User: What surface does this minibinder cover on its target, a bacterial C_GCAxxG_C_C family protein?

Target: MCATKNTTKEFIIEEALNHFDEGYACSQSVLLAFADHFKLDKTMAKRISSTFGGGMGRLRETCGAVTGGFMVLGLAFGNEEPKDLDTKLNSYTKVRELNKLVEDIHGTTNCRQLLIKHATETEVQDRKHHKIICRKVVDDATALVYDILKENNEI

Starting binder: SKEQDILIFIAIQMKLLFDNKEKIMELGKKMTQTFEGLSAKQKKKMAKELMEVEDQLFDIYDNDDDDEEKIKKIYERAEKIVEKYNQ

Expert: It covers an arginine-rich stretch of helices and loops around a hydrophobic patch, target Leu115, Ile116 and Ala119, using its first and third helices. All structures and mutation effects here are computed predictions, not measurements.

User: Would the binder mutation Phe58Ser likely compromise its hold?

Expert: Unlikely; the predicted hold tightens. In helix 3, phenylalanine rests against target Arg60 and Leu115. Serine touches target Arg58 and hydrogen-bonds to Arg60, while binder Asp55 gains a salt bridge to target Arg58. A small polar group seems to suit these arginines. This candidate becomes the running best.

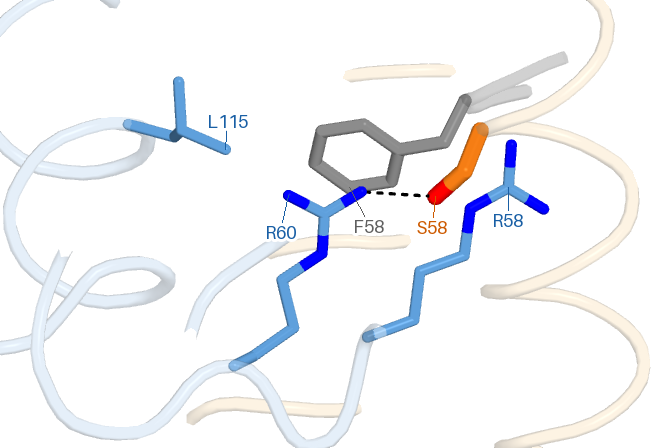
Phe58Ser beside target Arg58, Arg60 and Leu115, with the old side chain gray, the new orange and target residues blue. Each close-up shows one of several predicted models, with close polar atoms joined by dashes; a bond that most other predictions lack is treated as absent in the text.

User: How does Ile8Glu alter recognition of the target?

Expert: Predicted recognition is essentially unchanged. Both side chains reach from helix 1 to target Ile116, glutamate perhaps using its carbon stem. The running best stays.

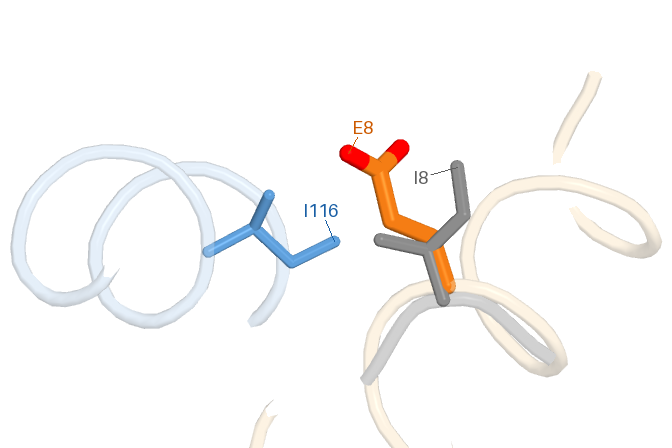
Ile8Glu beside target Ile116.

User: Before I order Ser58Tyr, does it hurt binding?

Expert: Yes, predicted binding suffers badly. Tyrosine touches target Arg60 without serine's hydrogen bond, and binder Asp55 loses its salt bridge. A bulky ring probably disrupts this polar arrangement, so serine stays.

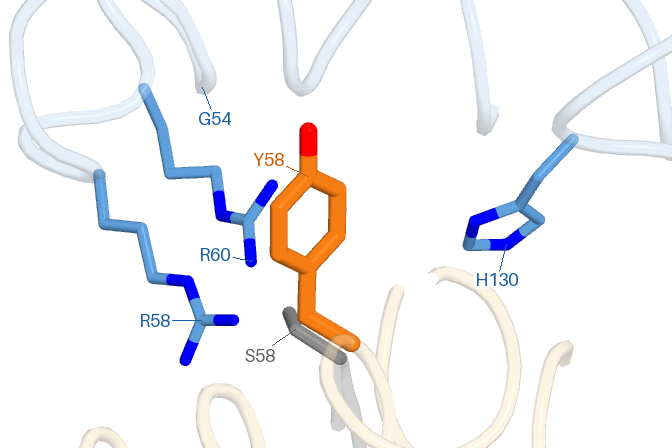
Ser58Tyr among target Arg58, Arg60 and His130.

User: Rate Ile8Ser as positive, negative or null for affinity.

Expert: Null, by prediction, so it is not kept. Even serine reaches target Ile116, suggesting that isoleucine's hydrophobic bulk adds little here.

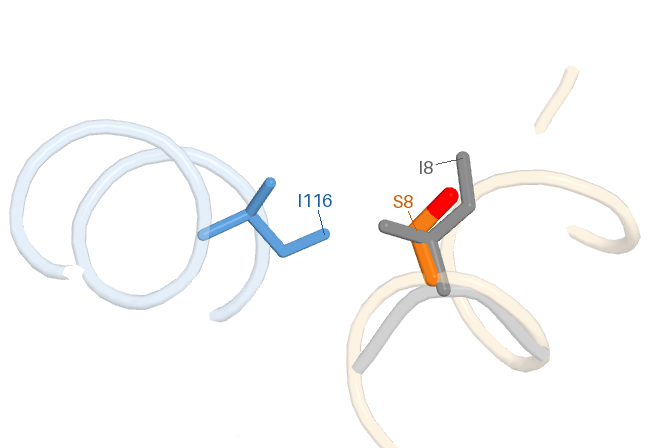
Ile8Ser beside target Ile116.

User: Would Glu54Trp loosen the binder's hold?

Expert: Yes, the modelled hold weakens sharply. Glutamate in helix 3 forms a salt bridge with target Arg112; tryptophan merely lies against it and target Arg60. Binder Ile6 and Phe9 also lose contact with Arg112, and a new bridge from binder Asp5 does not compensate. Glutamate, which may position that arginine, stays.

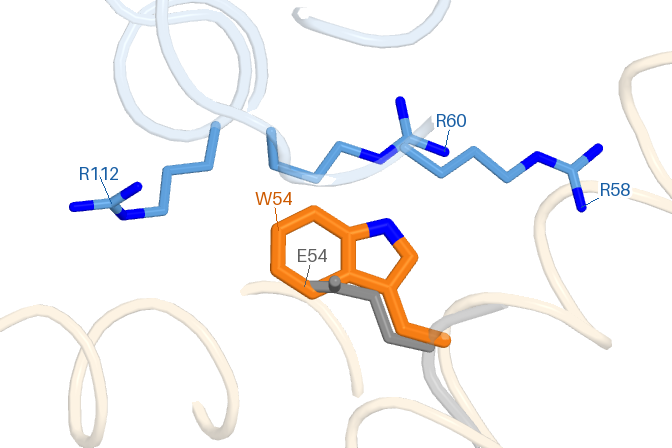
Glu54Trp with target Arg58, Arg60 and Arg112.

User: What does Asp55Glu do to recognition?

Expert: Computed recognition is about the same. This helix 3 residue keeps its salt bridge to target Arg58 but loses the backbone hydrogen bond, apparently at little cost. Aspartate stays.

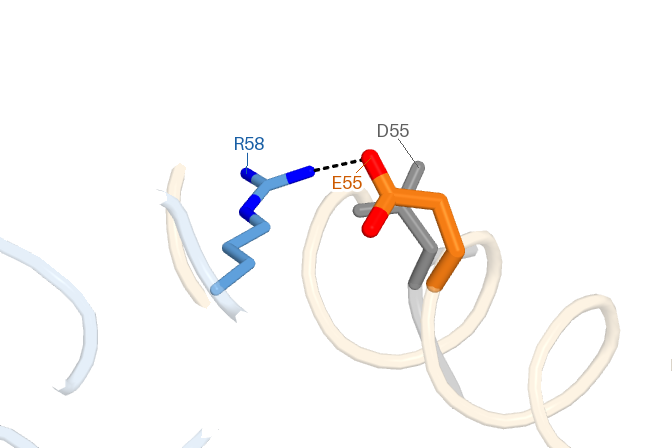
Asp55Glu beside target Arg58.

User: Before I order Leu16Met, Asp55His and Ile71Thr together, do they hurt binding?

Expert: No, they are predicted to be neutral, and are not kept. Methionine in helix 1 preserves leucine's contacts with target Gln125 and His129. Histidine retains the backbone bond to target Arg58 without the salt bridge, and threonine in helix 4 gives up a glancing contact with target Arg127.

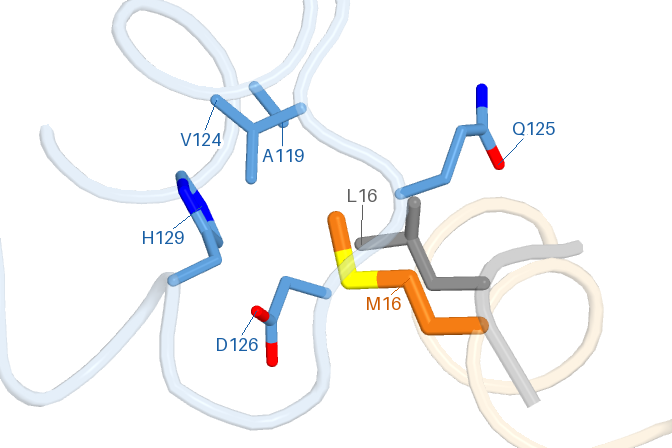
Leu16Met near target Val124, Gln125 and His129.

User: Is Asp55Tyr positive, negative or null for affinity?

Expert: Null is the prediction. Tyrosine replaces both polar links to target Arg58 with packing, so charge seems optional here. The running best stands.

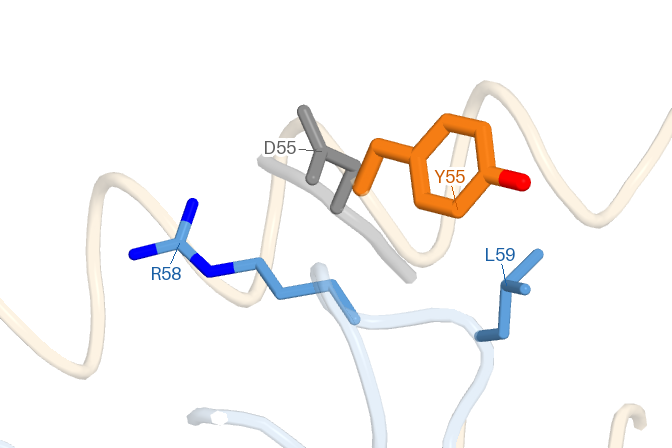
Asp55Tyr beside target Arg58 and Leu59.

User: Would Phe9Arg, Leu16Val and Asp64Asn compromise the hold?

Expert: Unlikely; the expected hold stays level. Arginine in helix 1 keeps phenylalanine's contacts with target Arg112, Leu115 and Ile116, but loses target His130 and approaches the like charge of target Arg60. Valine shifts to target Val124, Asp126 and Arg127, while the loop asparagine only grazes Arg127. None carries forward.

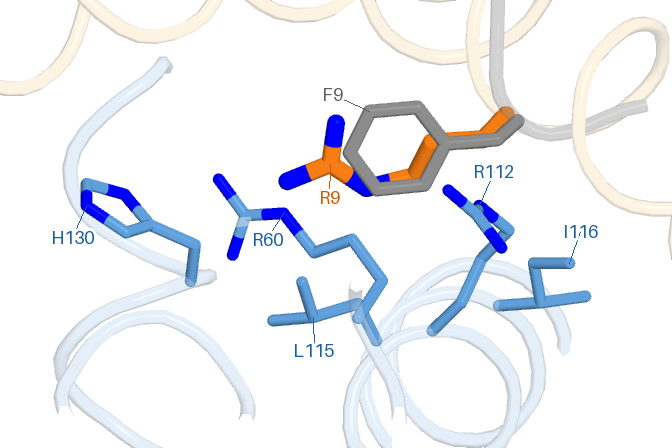
Phe9Arg among target Arg60, Arg112, Leu115 and Ile116.

User: How do Ile60Met, Asp65Tyr and Asp66Lys alter recognition?

Expert: Modelled recognition hardly moves. Methionine loses a faint contact with target Arg127, tyrosine loses the binder loop's backbone bond to it, and lysine brings positive charge close. A new salt bridge from binder Asp62 to target Arg60 may offset this. The running best remains.

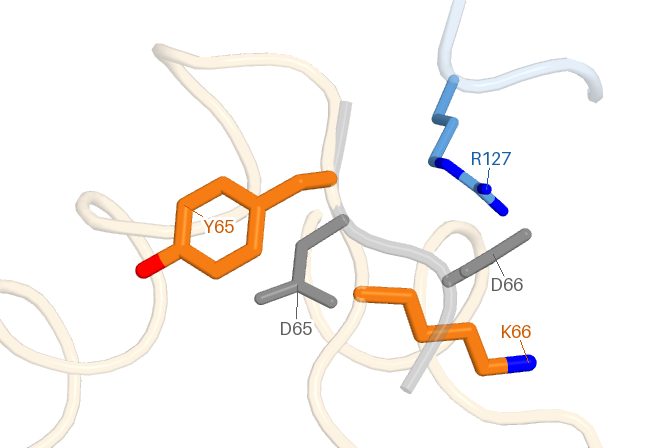
Asp66Lys and Asp65Tyr near target Arg127.

User: Before Ile6Thr, Ile8Leu and Asp65Asn go on the order sheet, do they hurt binding?

Expert: Yes, predicted binding suffers, so they are dropped. Leucine still meets target Ile116 and asparagine keeps the backbone bond to target Arg127, but threonine in helix 1 loses most of isoleucine's packing against target Arg112. That is a plausible cause, though not isolated.

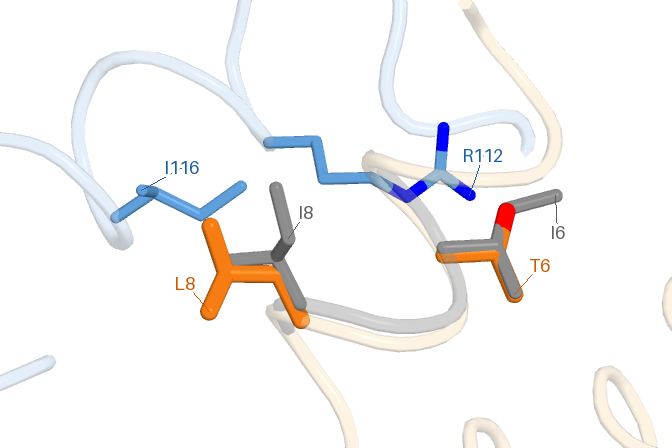
Ile8Leu and Ile6Thr with target Arg112 and Ile116.

User: Rate Asp5Glu, Phe9Trp and Asp66Pro together for affinity.

Expert: Null, as computed. In helix 1, glutamate keeps the hydrogen bond to target Gln113 but leaves target Arg112, while tryptophan covers much the same patch as phenylalanine. Proline settles against target Arg127, whose backbone bond passes from binder Asp65 to Asp64. These look like even trades, and none is kept.

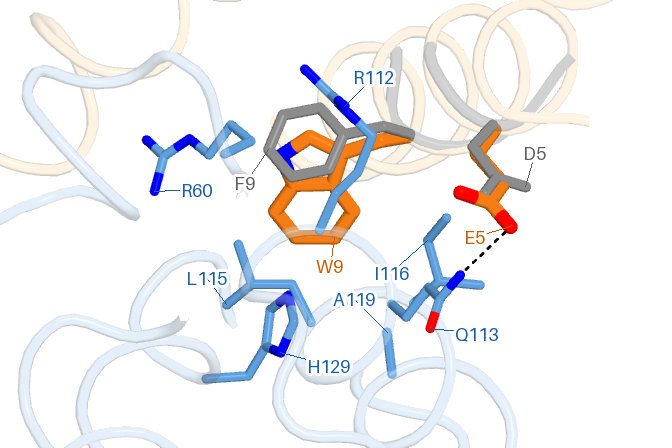
Phe9Trp and Asp5Glu with target Arg112, Gln113, Leu115 and Ile116.

User: Would Asp55Leu weaken the hold?

Expert: Unlikely; the predicted hold is similar. Leucine leans on target Arg58 without aspartate's polar links, again suggesting that packing can substitute. Aspartate remains.

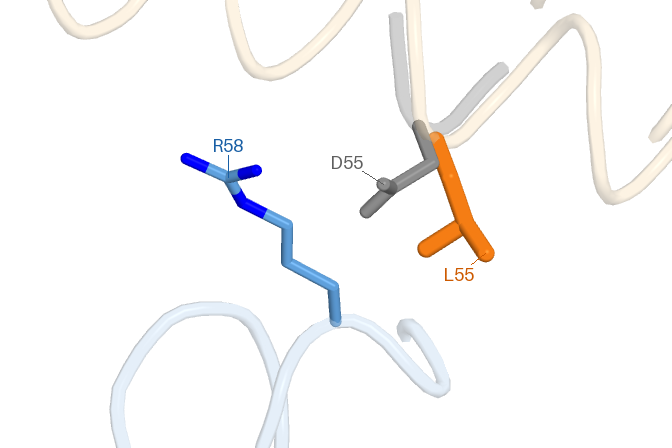
Asp55Leu beside target Arg58.

User: How do Leu17Val, Asp59Thr and Tyr61Leu change recognition?

Expert: Predicted recognition improves greatly, making this candidate the running best. Valine in helix 1 exchanges packing against target Arg127 for a backbone hydrogen bond, and binder Leu16 gains one too. In helix 3, threonine replaces a salt bridge to target Arg58 with a hydrogen bond, and leucine keeps tyrosine's contacts with target Arg127 and His130. Binder Asp62 adds a salt bridge to target Lys131. Smaller side chains may let the helices seat better, but no single mutation can take the credit.

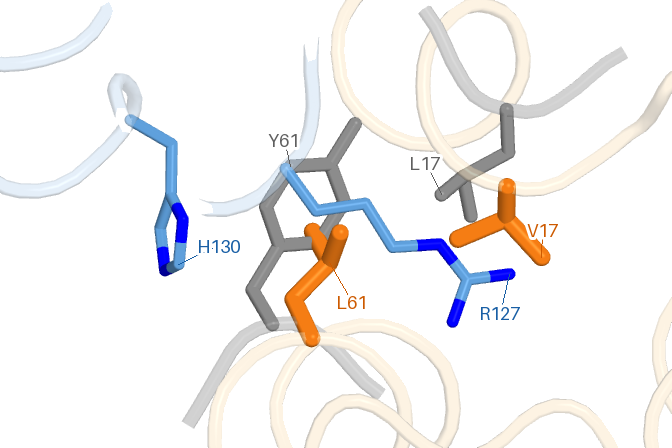
Tyr61Leu and Leu17Val with target Arg127 and His130.

User: Before I order Ile6Met, does it hurt binding?

Expert: Yes, binding is expected to suffer. Methionine still touches target Arg112, but binder Val17 loses its backbone bond and binder Asp62 its bridge to target Lys131. Branched isoleucine may seat the helix better, and it stays.

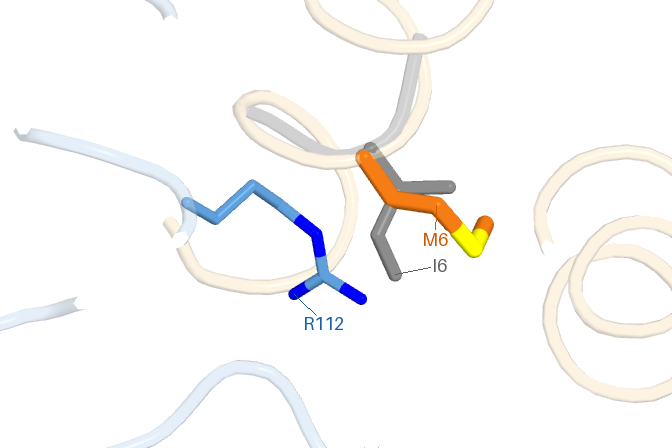
Ile6Met beside target Arg112.

User: Rate Val17Leu, Asp55Glu and Asp65Glu as positive, negative or null for affinity.

Expert: Negative, by prediction, so they are dropped. Both glutamates preserve the aspartates' links, to target Arg58 and Arg127 respectively. Leucine returns to packing against Arg127, and binder positions 16 and 17 lose their backbone bonds to it. That points toward Val17Leu without isolating it.

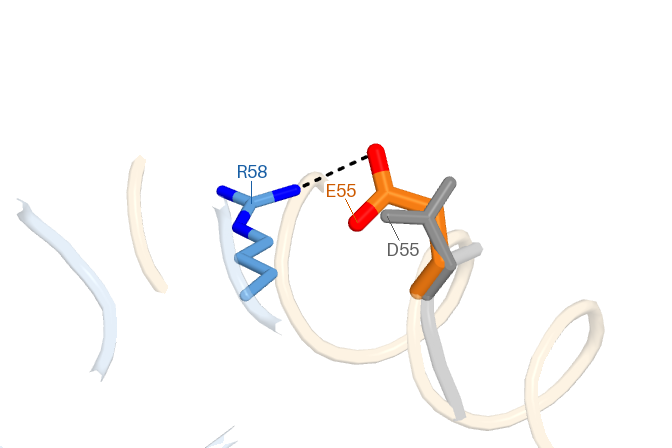
Asp55Glu, from this combination, beside target Arg58.

User: Which candidate is best overall, and what does this target want?

Expert: The best carries Leu17Val, Phe58Ser, Asp59Thr and Tyr61Leu, and is predicted to bind far better than the start, with a confidently modelled interface.

Final binder: SKEQDILIFIAIQMKLVFDNKEKIMELGKKMTQTFEGLSAKQKKKMAKELMEVEDQLSTILDNDDDDEEKIKKIYERAEKIVEKYNQ

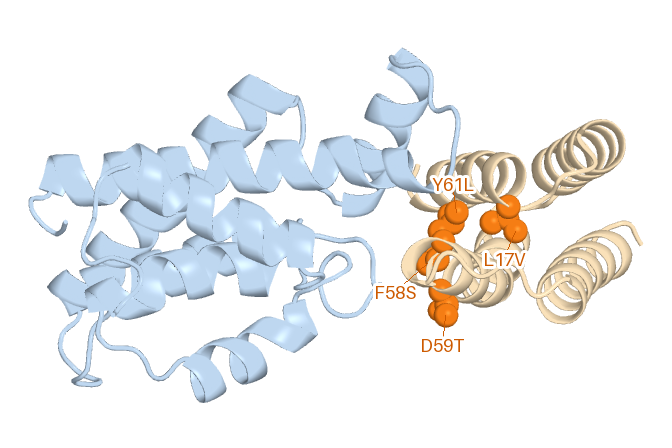
The final complex, with the target pale blue, the binder pale orange and mutated side chains as orange spheres.

The predictions favor polar partners for the target's arginines around a hydrophobic centre. On the binder, that means acidic Glu54 and branched Ile6 against target Arg112, a large side chain such as Phe9 over target Leu115 and Ile116, and small, polar Ser58 beside target Arg60. They also favor binder Val17, Thr59 and Leu61 as a set, with backbone bonds to target Arg127 and binder Asp62 pairing with target Arg58 and Lys131.

Binder positions 8 and 55 tolerate varied chemistry. The predictions argue against aromatic rings at binder position 58, tryptophan at 54 and methionine at 6, and less certainly against threonine at 6 or a return to leucine at 17.